# Mutating a minibinder against a DUF1905 domain-containing protein

The target is a DUF1905 domain-containing protein from Bacillota.

Target sequence: MKEKTYEFNAVIKKVEGIDGAYIEFPYDVKEEFNKGRVKVHATFDDFPYDGSLVRMKTSCHIIGIRKDIRAKIGKQAGDIIHVTIKERK

Starting binder sequence: NKELSPEELKELSGPELLKQLNSGNPKIRDFVKAYKIMQDYYIDLIKKGKLSLKTARKMMIDDLKDIYEGFKKVPGSEDVRAAIAKDLKKLKSQ

Modelled complex:
């Protein structure tokens, strides 16, 4: 049973060319989960969001933060948020 | 060398940016508190062998660049941006 919850602060990063943003996951996802894409329950400043950890052209896996969530928590790219992540089915 | 000196740990904490805990602007003080928590977390990962010094340095440089760009839109952010620039120079000179 995989019940580990990851907790950290992270900088919101801007996606080039569109109105999108993401957070980097500082752990090695292959080492932690033994797979390349992971479905997660996340929170951003306690606001819940179900998404996925994915590898793009980045060193770390990332998870997107939708514009509506950023508006709800009052944060923009360059701001720091508190993140929790737990694997889901 | 791969072992962390006290000086290297201090540089990874962002010492110039951390001085902005004394800022007269409460929004900057609050930001710097959150930044300290983030850096303490990275340092803990390094101590546990879960994050290499090389990777942490790269992540910190990238983070500070994004933070700097974010503050360009904030009135009265000249001192905090200057602090970030000093930390960036030190990290890049290593």

Every structure and binding outcome described here is a computed prediction, and none has been measured.

## Step 1: A34L/D66L

The starting binder is the first parent sequence. Its Ala34 rests against target Ile80 and makes a backbone hydrogen bond to target Asn9, while its Asp66 forms a salt bridge with target Lys13. A34L/D66L turns both into leucine.

The variant underperforms badly in silico and is dropped. It cannot be placed reliably on the target. Leucine may be too bulky for the close approach at position 34, but either mutation could be responsible.

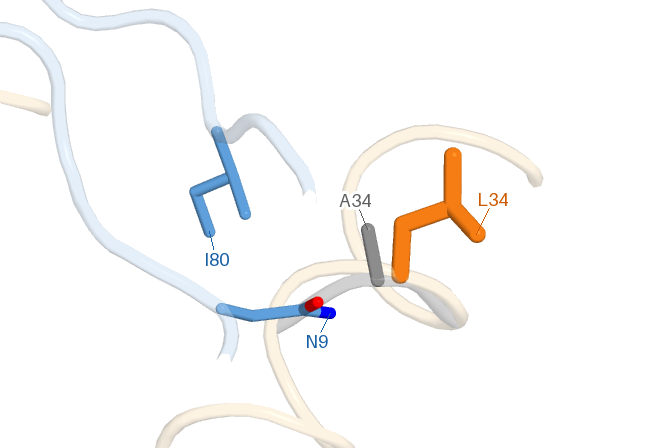
A34L laid onto the parent's pose near target Asn9 and Ile80, with the old side chain gray, the new one orange and target residues blue. The close-ups each come from a single predicted structure, whose polar contacts are dashed; the discussion ignores those that don't recur across predictions.

## Step 2: Y42F

Binder Tyr42, in helix 3, lies against target Pro26. Y42F removes only its hydroxyl group.

In silico, the result underperforms the parent sequence by a wide margin and is discarded. No dependable binding arrangement emerges. The hydroxyl appears to matter, perhaps within the binder's own fold, though the contact with the target proline does not explain why.

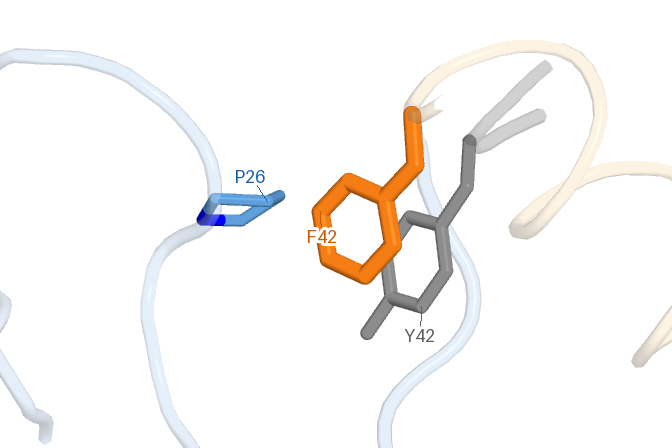
Y42F beside target Pro26.

## Step 3: D66V

D66V puts valine in place of binder Asp66, the helix 4 residue that pairs with the charge of target Lys13.

This variant far outperforms the parent sequence in silico and replaces it. Binder Val66 nestles against target Val11 and Lys13. An exposed salt bridge often gains little because water competes for both charges, and lysine has a long nonpolar stem, so a compact hydrophobic side chain probably suits this patch better.

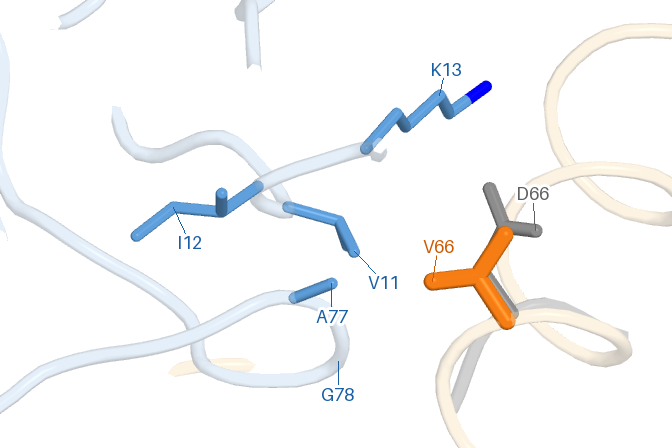
D66V among target Val11, Ile12, Lys13, Ala77 and Gly78.

## Step 4: A34I/Y41I

A34I/Y41I introduces two isoleucines into helix 3. Binder Ala34 meets target Asn9 and Ile80, and binder Tyr41 currently lies along target Glu7 and Phe8.

The pair underperforms severely in silico, so the parent sequence stays. The prediction finds no convincing complex. As in step 1, enlarging position 34 may crowd the target strand, although neither step tests that change alone.

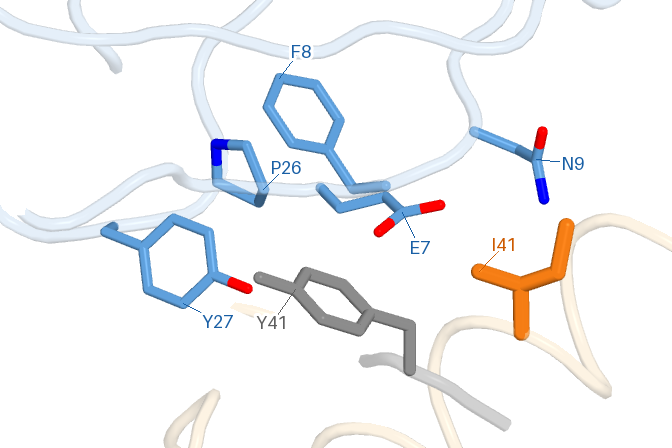
Y41I near target Glu7, Phe8, Asn9, Pro26 and Tyr27.

## Step 5: K33R/V66D

Binder Lys33 has no lasting partner on the target, whereas binder Val66 covers target Val11 and Lys13. K33R/V66D changes the first to arginine and returns the second to aspartate.

Heavily underperforming in silico, the variant is set aside. Binder Arg33 stays out of the interface, and Asp66 regains its salt bridge to target Lys13. Read with step 3, this points to the loss of valine's nonpolar contact as the likely cost.

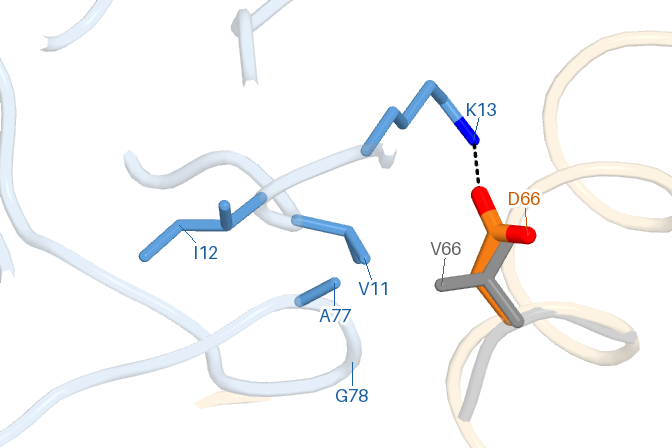
V66D with target Val11, Lys13 and their neighbors.

## Step 6: Y35A/D63N

Y35A/D63N alters binder Tyr35, which leans on target Ile80, and binder Asp63. That aspartate touches target Val11 and forms a salt bridge with target Lys13, but sits near the similarly charged target Glu24.

The combination underperforms in silico and is not kept. Binder Ala35 only grazes target Ile80, while Asn63 retains the Val11 contact and hydrogen-bonds to target Lys13. Any relief from repulsion seems outweighed by losing the ring, the salt bridge or both.

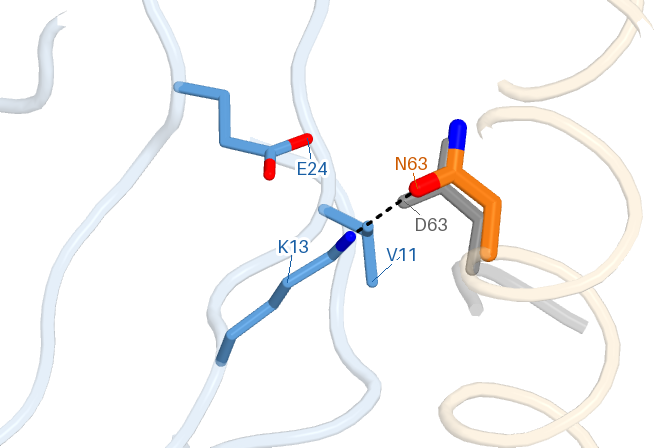
D63N facing target Val11, Lys13 and Glu24.

## Step 7: L51I/T55R

Binder Leu51, in a loop, just brushes target Pro26, and binder Thr55, in helix 4, makes no persistent contact. L51I/T55R replaces both.

The new sequence outperforms its parent in silico, and both mutations are carried forward. Binder Ile51 keeps the faint proline contact, and Arg55 just reaches target Ser59 and Cys60. Arginine's length may help, but such light contacts explain little, and neither mutation can be credited alone.

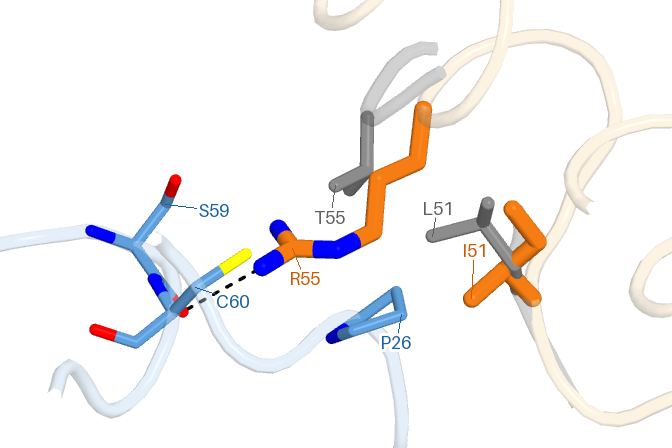
L51I/T55R near target Pro26, Ser59 and Cys60.

## Step 8: Y41Q/R55S

Y41Q/R55S replaces binder Tyr41, now spread across target Glu7, Phe8 and Asn9, and binder Arg55, which skims target Ser59 and Cys60.

The variant roughly matches the parent sequence in silico, and the parent is retained. Binder Gln41 touches target Phe8 and hydrogen-bonds to the backbone of target Asn9, while Ser55 loses contact. Both positions may be tolerant, or a gain at one may offset a loss at the other.

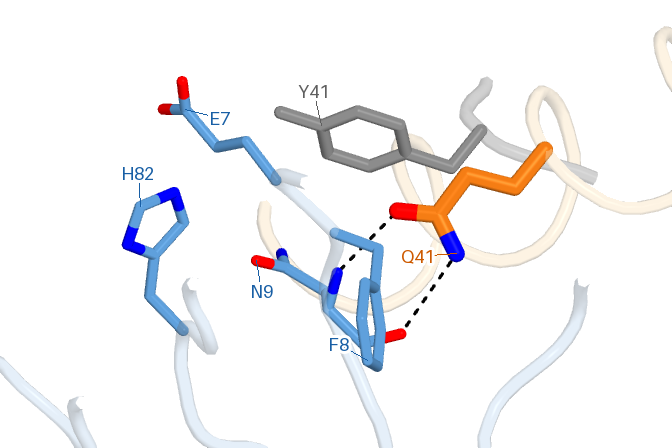
Y41Q alongside target Glu7, Phe8, Asn9 and His82.

## Step 9: F31R/L45G

Binder Phe31 sits against target Ile80, and binder Leu45 against target Pro26 and Tyr27. F31R/L45G gives the first a charge and strips the side chain from the second.

This design greatly underperforms in silico and is dropped. Binder Arg31 forms a salt bridge with target Asp79, but Gly45 no longer engages the target. Binder Ile51 and Arg55 gain contact with target loops, while binder Ala34 loses its hydrogen bond to target Asn9, Ile37 leaves that same residue, and Met38 leaves target Ile80. Lost hydrophobic contact, perhaps with glycine's flexibility, probably unseats helix 3.

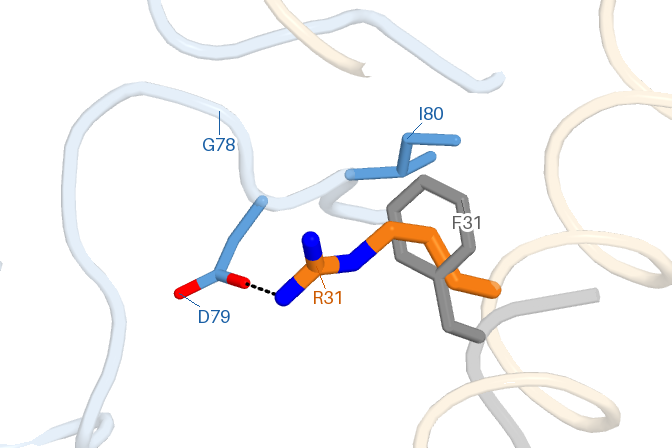
F31R next to target Gly78, Asp79 and Ile80.

## Step 10: I37Q/D40L

I37Q/D40L changes binder Ile37, which touches target Asn9, and binder Asp40, which has no regular target partner.

In silico the variant outperforms the parent sequence and takes its place. Binder Gln37 still lies against target Asn9, and Leu40 remains outside the interface, so the contacts leave the gain unexplained. Glutamine may suit its polar neighbor, or leucine may support the helix better than aspartate.

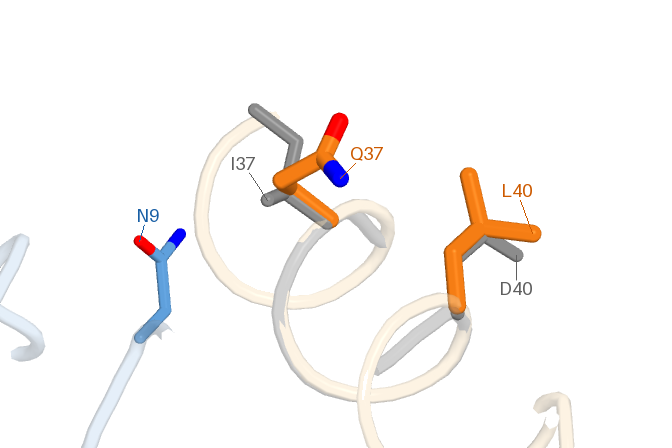
I37Q/D40L with target Asn9.

## Step 11: F31L/V66L

In the current parent sequence, binder Phe31 contacts target Ile80 and binder Val66 contacts target Lys13. F31L/V66L makes both leucine.

The result underperforms sharply in silico and is discarded, with its position on the target left uncertain. Both sites remain hydrophobic, which suggests that shape matters at one or both.

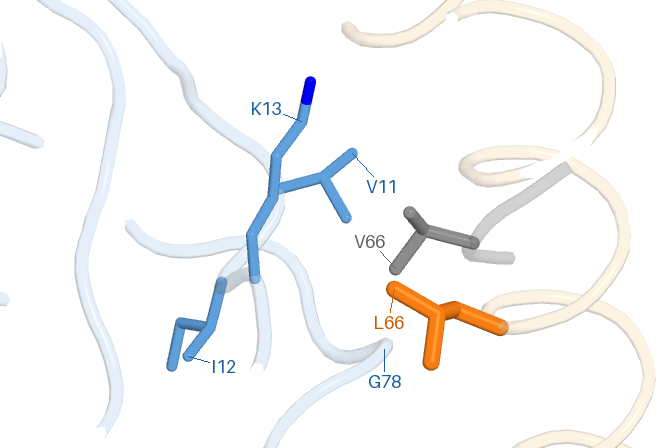
V66L near target Val11, Ile12, Lys13 and Gly78.

## Step 12: Y41D/R55E

Y41D/R55E introduces two acids. Binder Tyr41 currently spans target Glu7, Phe8 and Asn9, hydrogen-bonding to Glu7, and binder Arg55 hydrogen-bonds to the backbone of target Ser59.

Performance in silico is essentially unchanged, and the parent sequence stays. Binder Asp41 touches target Phe8 and hydrogen-bonds to both the backbone and side chain of target Asn9. Binder Glu55 disengages, and target Asn9 loses its bond to binder Ala34 and its contact with Gln37. The new bonds may roughly repay those losses.

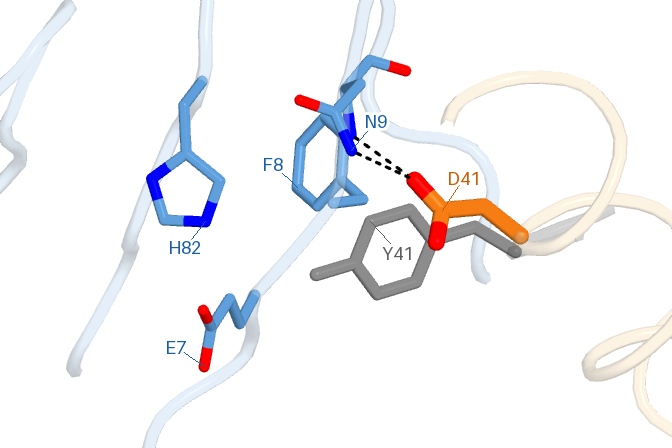
Y41D beside target Glu7, Phe8, Asn9 and His82.

## Step 13: F31Y/L45I

F31Y/L45I adds a hydroxyl to binder Phe31, beside target Ile80, and moves the branch point of binder Leu45, beside target Pro26 and Tyr27.

By a large margin, the variant underperforms in silico and is not kept. Binder Tyr31 still meets target Ile80, but Ile45 holds only target Tyr27. Binder Gln37 switches to a hydrogen bond with target Asn9, Met38 loses target Ala10, and Tyr41 no longer rests on target Glu7. Either mutation could be shifting how helix 3 sits.

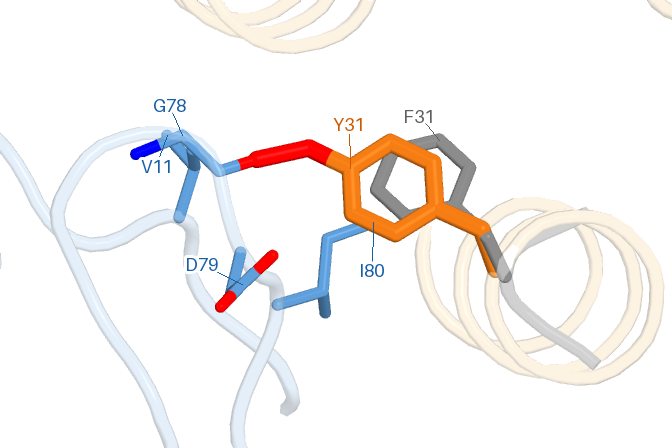
F31Y among target Val11, Gly78, Asp79 and Ile80.

## Step 14: M59I/I67E

Binder Met59 lies against target Pro26 and Cys60, while binder Ile67 lightly contacts target Val11, Gly78 and Ile80. M59I/I67E changes both of these helix 4 residues.

The pair underperforms drastically in silico and is dropped. No trustworthy complex is predicted. A charge beside a nonpolar patch is plausibly costly, and isoleucine may also lack methionine's flexible reach.

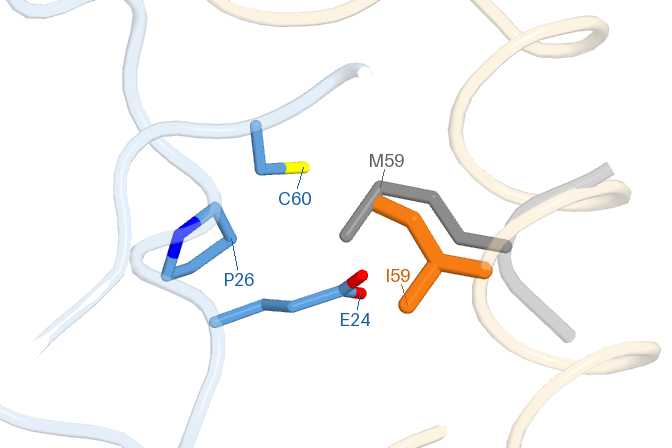
M59I laid onto the parent's pose near target Glu24, Pro26 and Cys60.

## Step 15: Y35M

Y35M exchanges the ring of binder Tyr35, which rests on target Ile80, for a flexible chain.

The parent sequence stays, as this mutation underperforms it badly in silico. Binder Met35 still reaches target Ile80, but Met38 loses that residue and Gln37 loses target Asn9. Binder Tyr41 shifts from target Glu7 toward Pro26 and Tyr27, hydrogen-bonding to the latter. The ring at position 35 may therefore help position the whole helix.

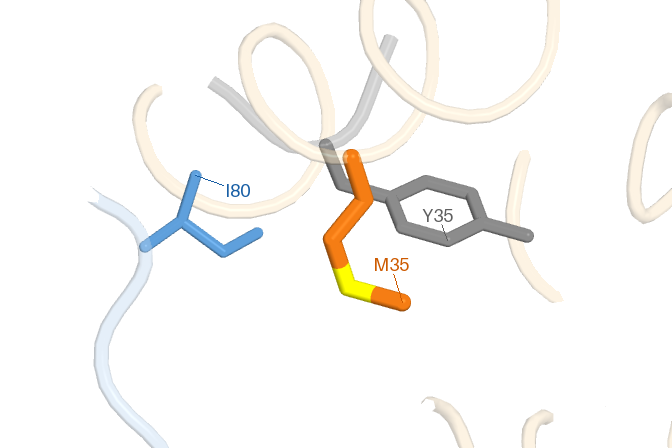
Y35M against target Ile80.

## Step 16: F31L/I67E

F31L/I67E changes binder Phe31, which meets target Ile80, and binder Ile67, at the fringe of target Val11, Gly78 and Ile80.

In silico this combination underperforms severely and is set aside. Its binding geometry is unresolved. Both mutations have appeared in other poorly performing pairs, never alone, so either could spoil the nonpolar cover around target Ile80.

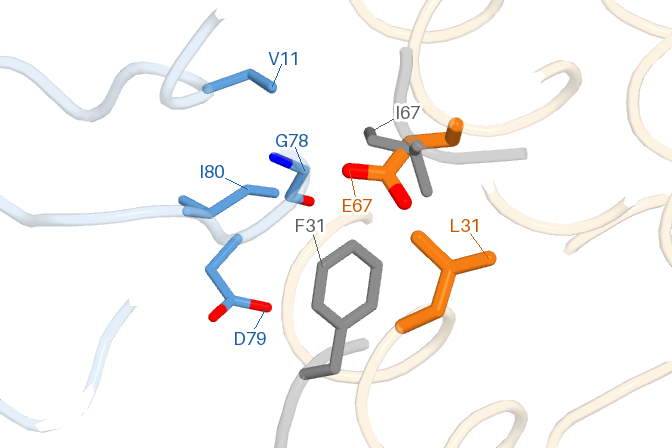
F31L/I67E around target Val11, Gly78, Asp79 and Ile80.

## Step 17: Y35I

With Y35I, isoleucine replaces binder Tyr35 opposite target Ile80.

The variant greatly underperforms the parent sequence in silico and is discarded. The prediction cannot settle on a placement. Together with the methionine and alanine variants, this suggests that position 35 needs tyrosine's size or shape, beyond simple hydrophobicity.

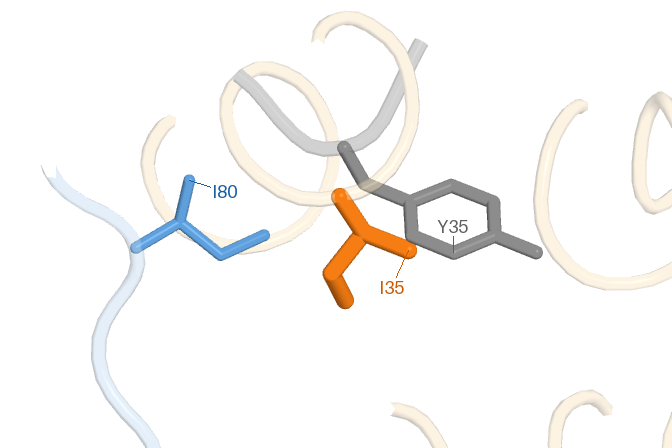
Y35I laid onto the parent's pose beside target Ile80.

## Step 18: R55K

Binder Arg55 hydrogen-bonds to the backbone of target Ser59. R55K keeps the positive charge on a shorter side chain.

Lysine underperforms in silico, so arginine stays. Binder Lys55 makes only glancing contact with target Ser59 and Cys60. The lost hydrogen bond is a plausible cause. Serine and glutamate show no net cost here in steps 8 and 12, but each comes with a mutation at position 41 that may compensate.

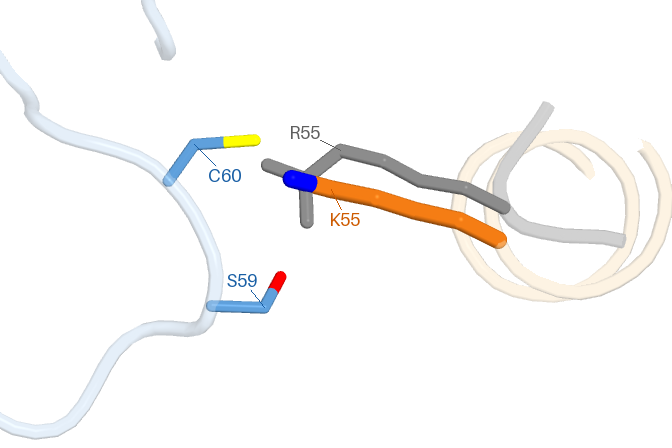
R55K near target Ser59 and Cys60.

## Step 19: Y41E/L45K

Y41E/L45K places charges at binder Tyr41, which contacts target Glu7, Phe8 and Asn9, and binder Leu45, which contacts target Pro26 and Tyr27.

The variant underperforms in silico and is not adopted. Binder Glu41 touches target Phe8 and Asn9, hydrogen-bonding to the latter's backbone and side chain, and Lys45 keeps both of leucine's partners. Binder Met38 gains target Val11, while target Asn9 loses its Ala34 bond and Gln37 contact with the binder. Since aspartate makes similar bonds in step 12 without a net penalty, lysine on a nonpolar patch is the likelier cause, though it is not tested alone.

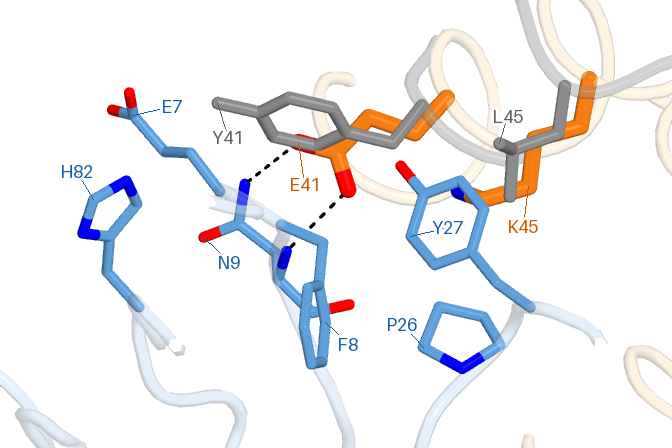
Y41E/L45K with target Glu7, Phe8, Asn9, Pro26, Tyr27 and His82.

## What the target wants from a binder

The best design is the parent sequence from step 10. It carries I37Q/D40L/L51I/T55R/D66V, far outperforms the starting binder in silico, and has a confidently predicted interface.

Final binder sequence: NKELSPEELKELSGPELLKQLNSGNPKIRDFVKAYKQMQLYYIDLIKKGKISLKRARKMMIDDLKVIYEGFKKVPGSEDVRAAIAKDLKKLKSQ

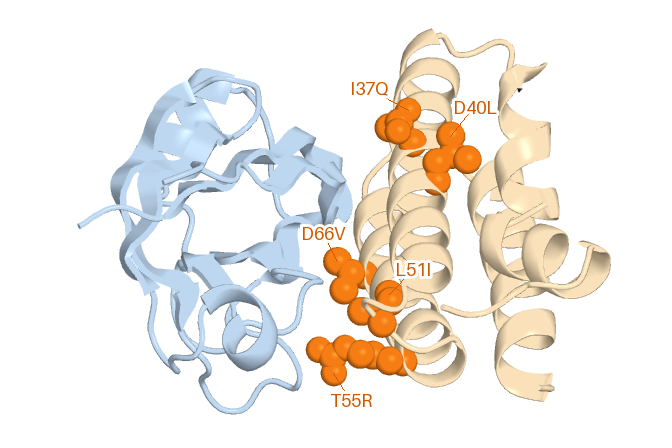
The final complex, with the target pale blue, the binder pale orange and side chains that differ from the start as orange spheres.

The predictions favor a binder whose helix 3 fits closely against the target's strands. Binder Phe31, Ala34, Tyr35 and Met38 gather around target Ile80, with aromatic rings preferred at 31 and 35 and probably a small residue at 34. Further along, binder Leu45 and, from helix 4, Met59 give nonpolar cover to target Pro26. Binder Tyr42 is worth keeping, although it is not among the final contacts.

On helix 4, the clearest predicted preference is for valine over aspartate at position 66, against target Lys13, whose charge is still met by binder Asp63. Arginine is favored over lysine at 55. Binder position 41 appears more permissive, accepting polar side chains that touch target Phe8 and hydrogen-bond to target Asn9.

The predictions argue against replacing binder Tyr35 with an aliphatic residue or removing the Tyr42 hydroxyl. Less certainly, because the evidence comes from paired mutations, they disfavor bulk at 34, leucine at 66, and charges at 31, 45 or 67. Even conservative swaps at 31 and 45 deserve caution.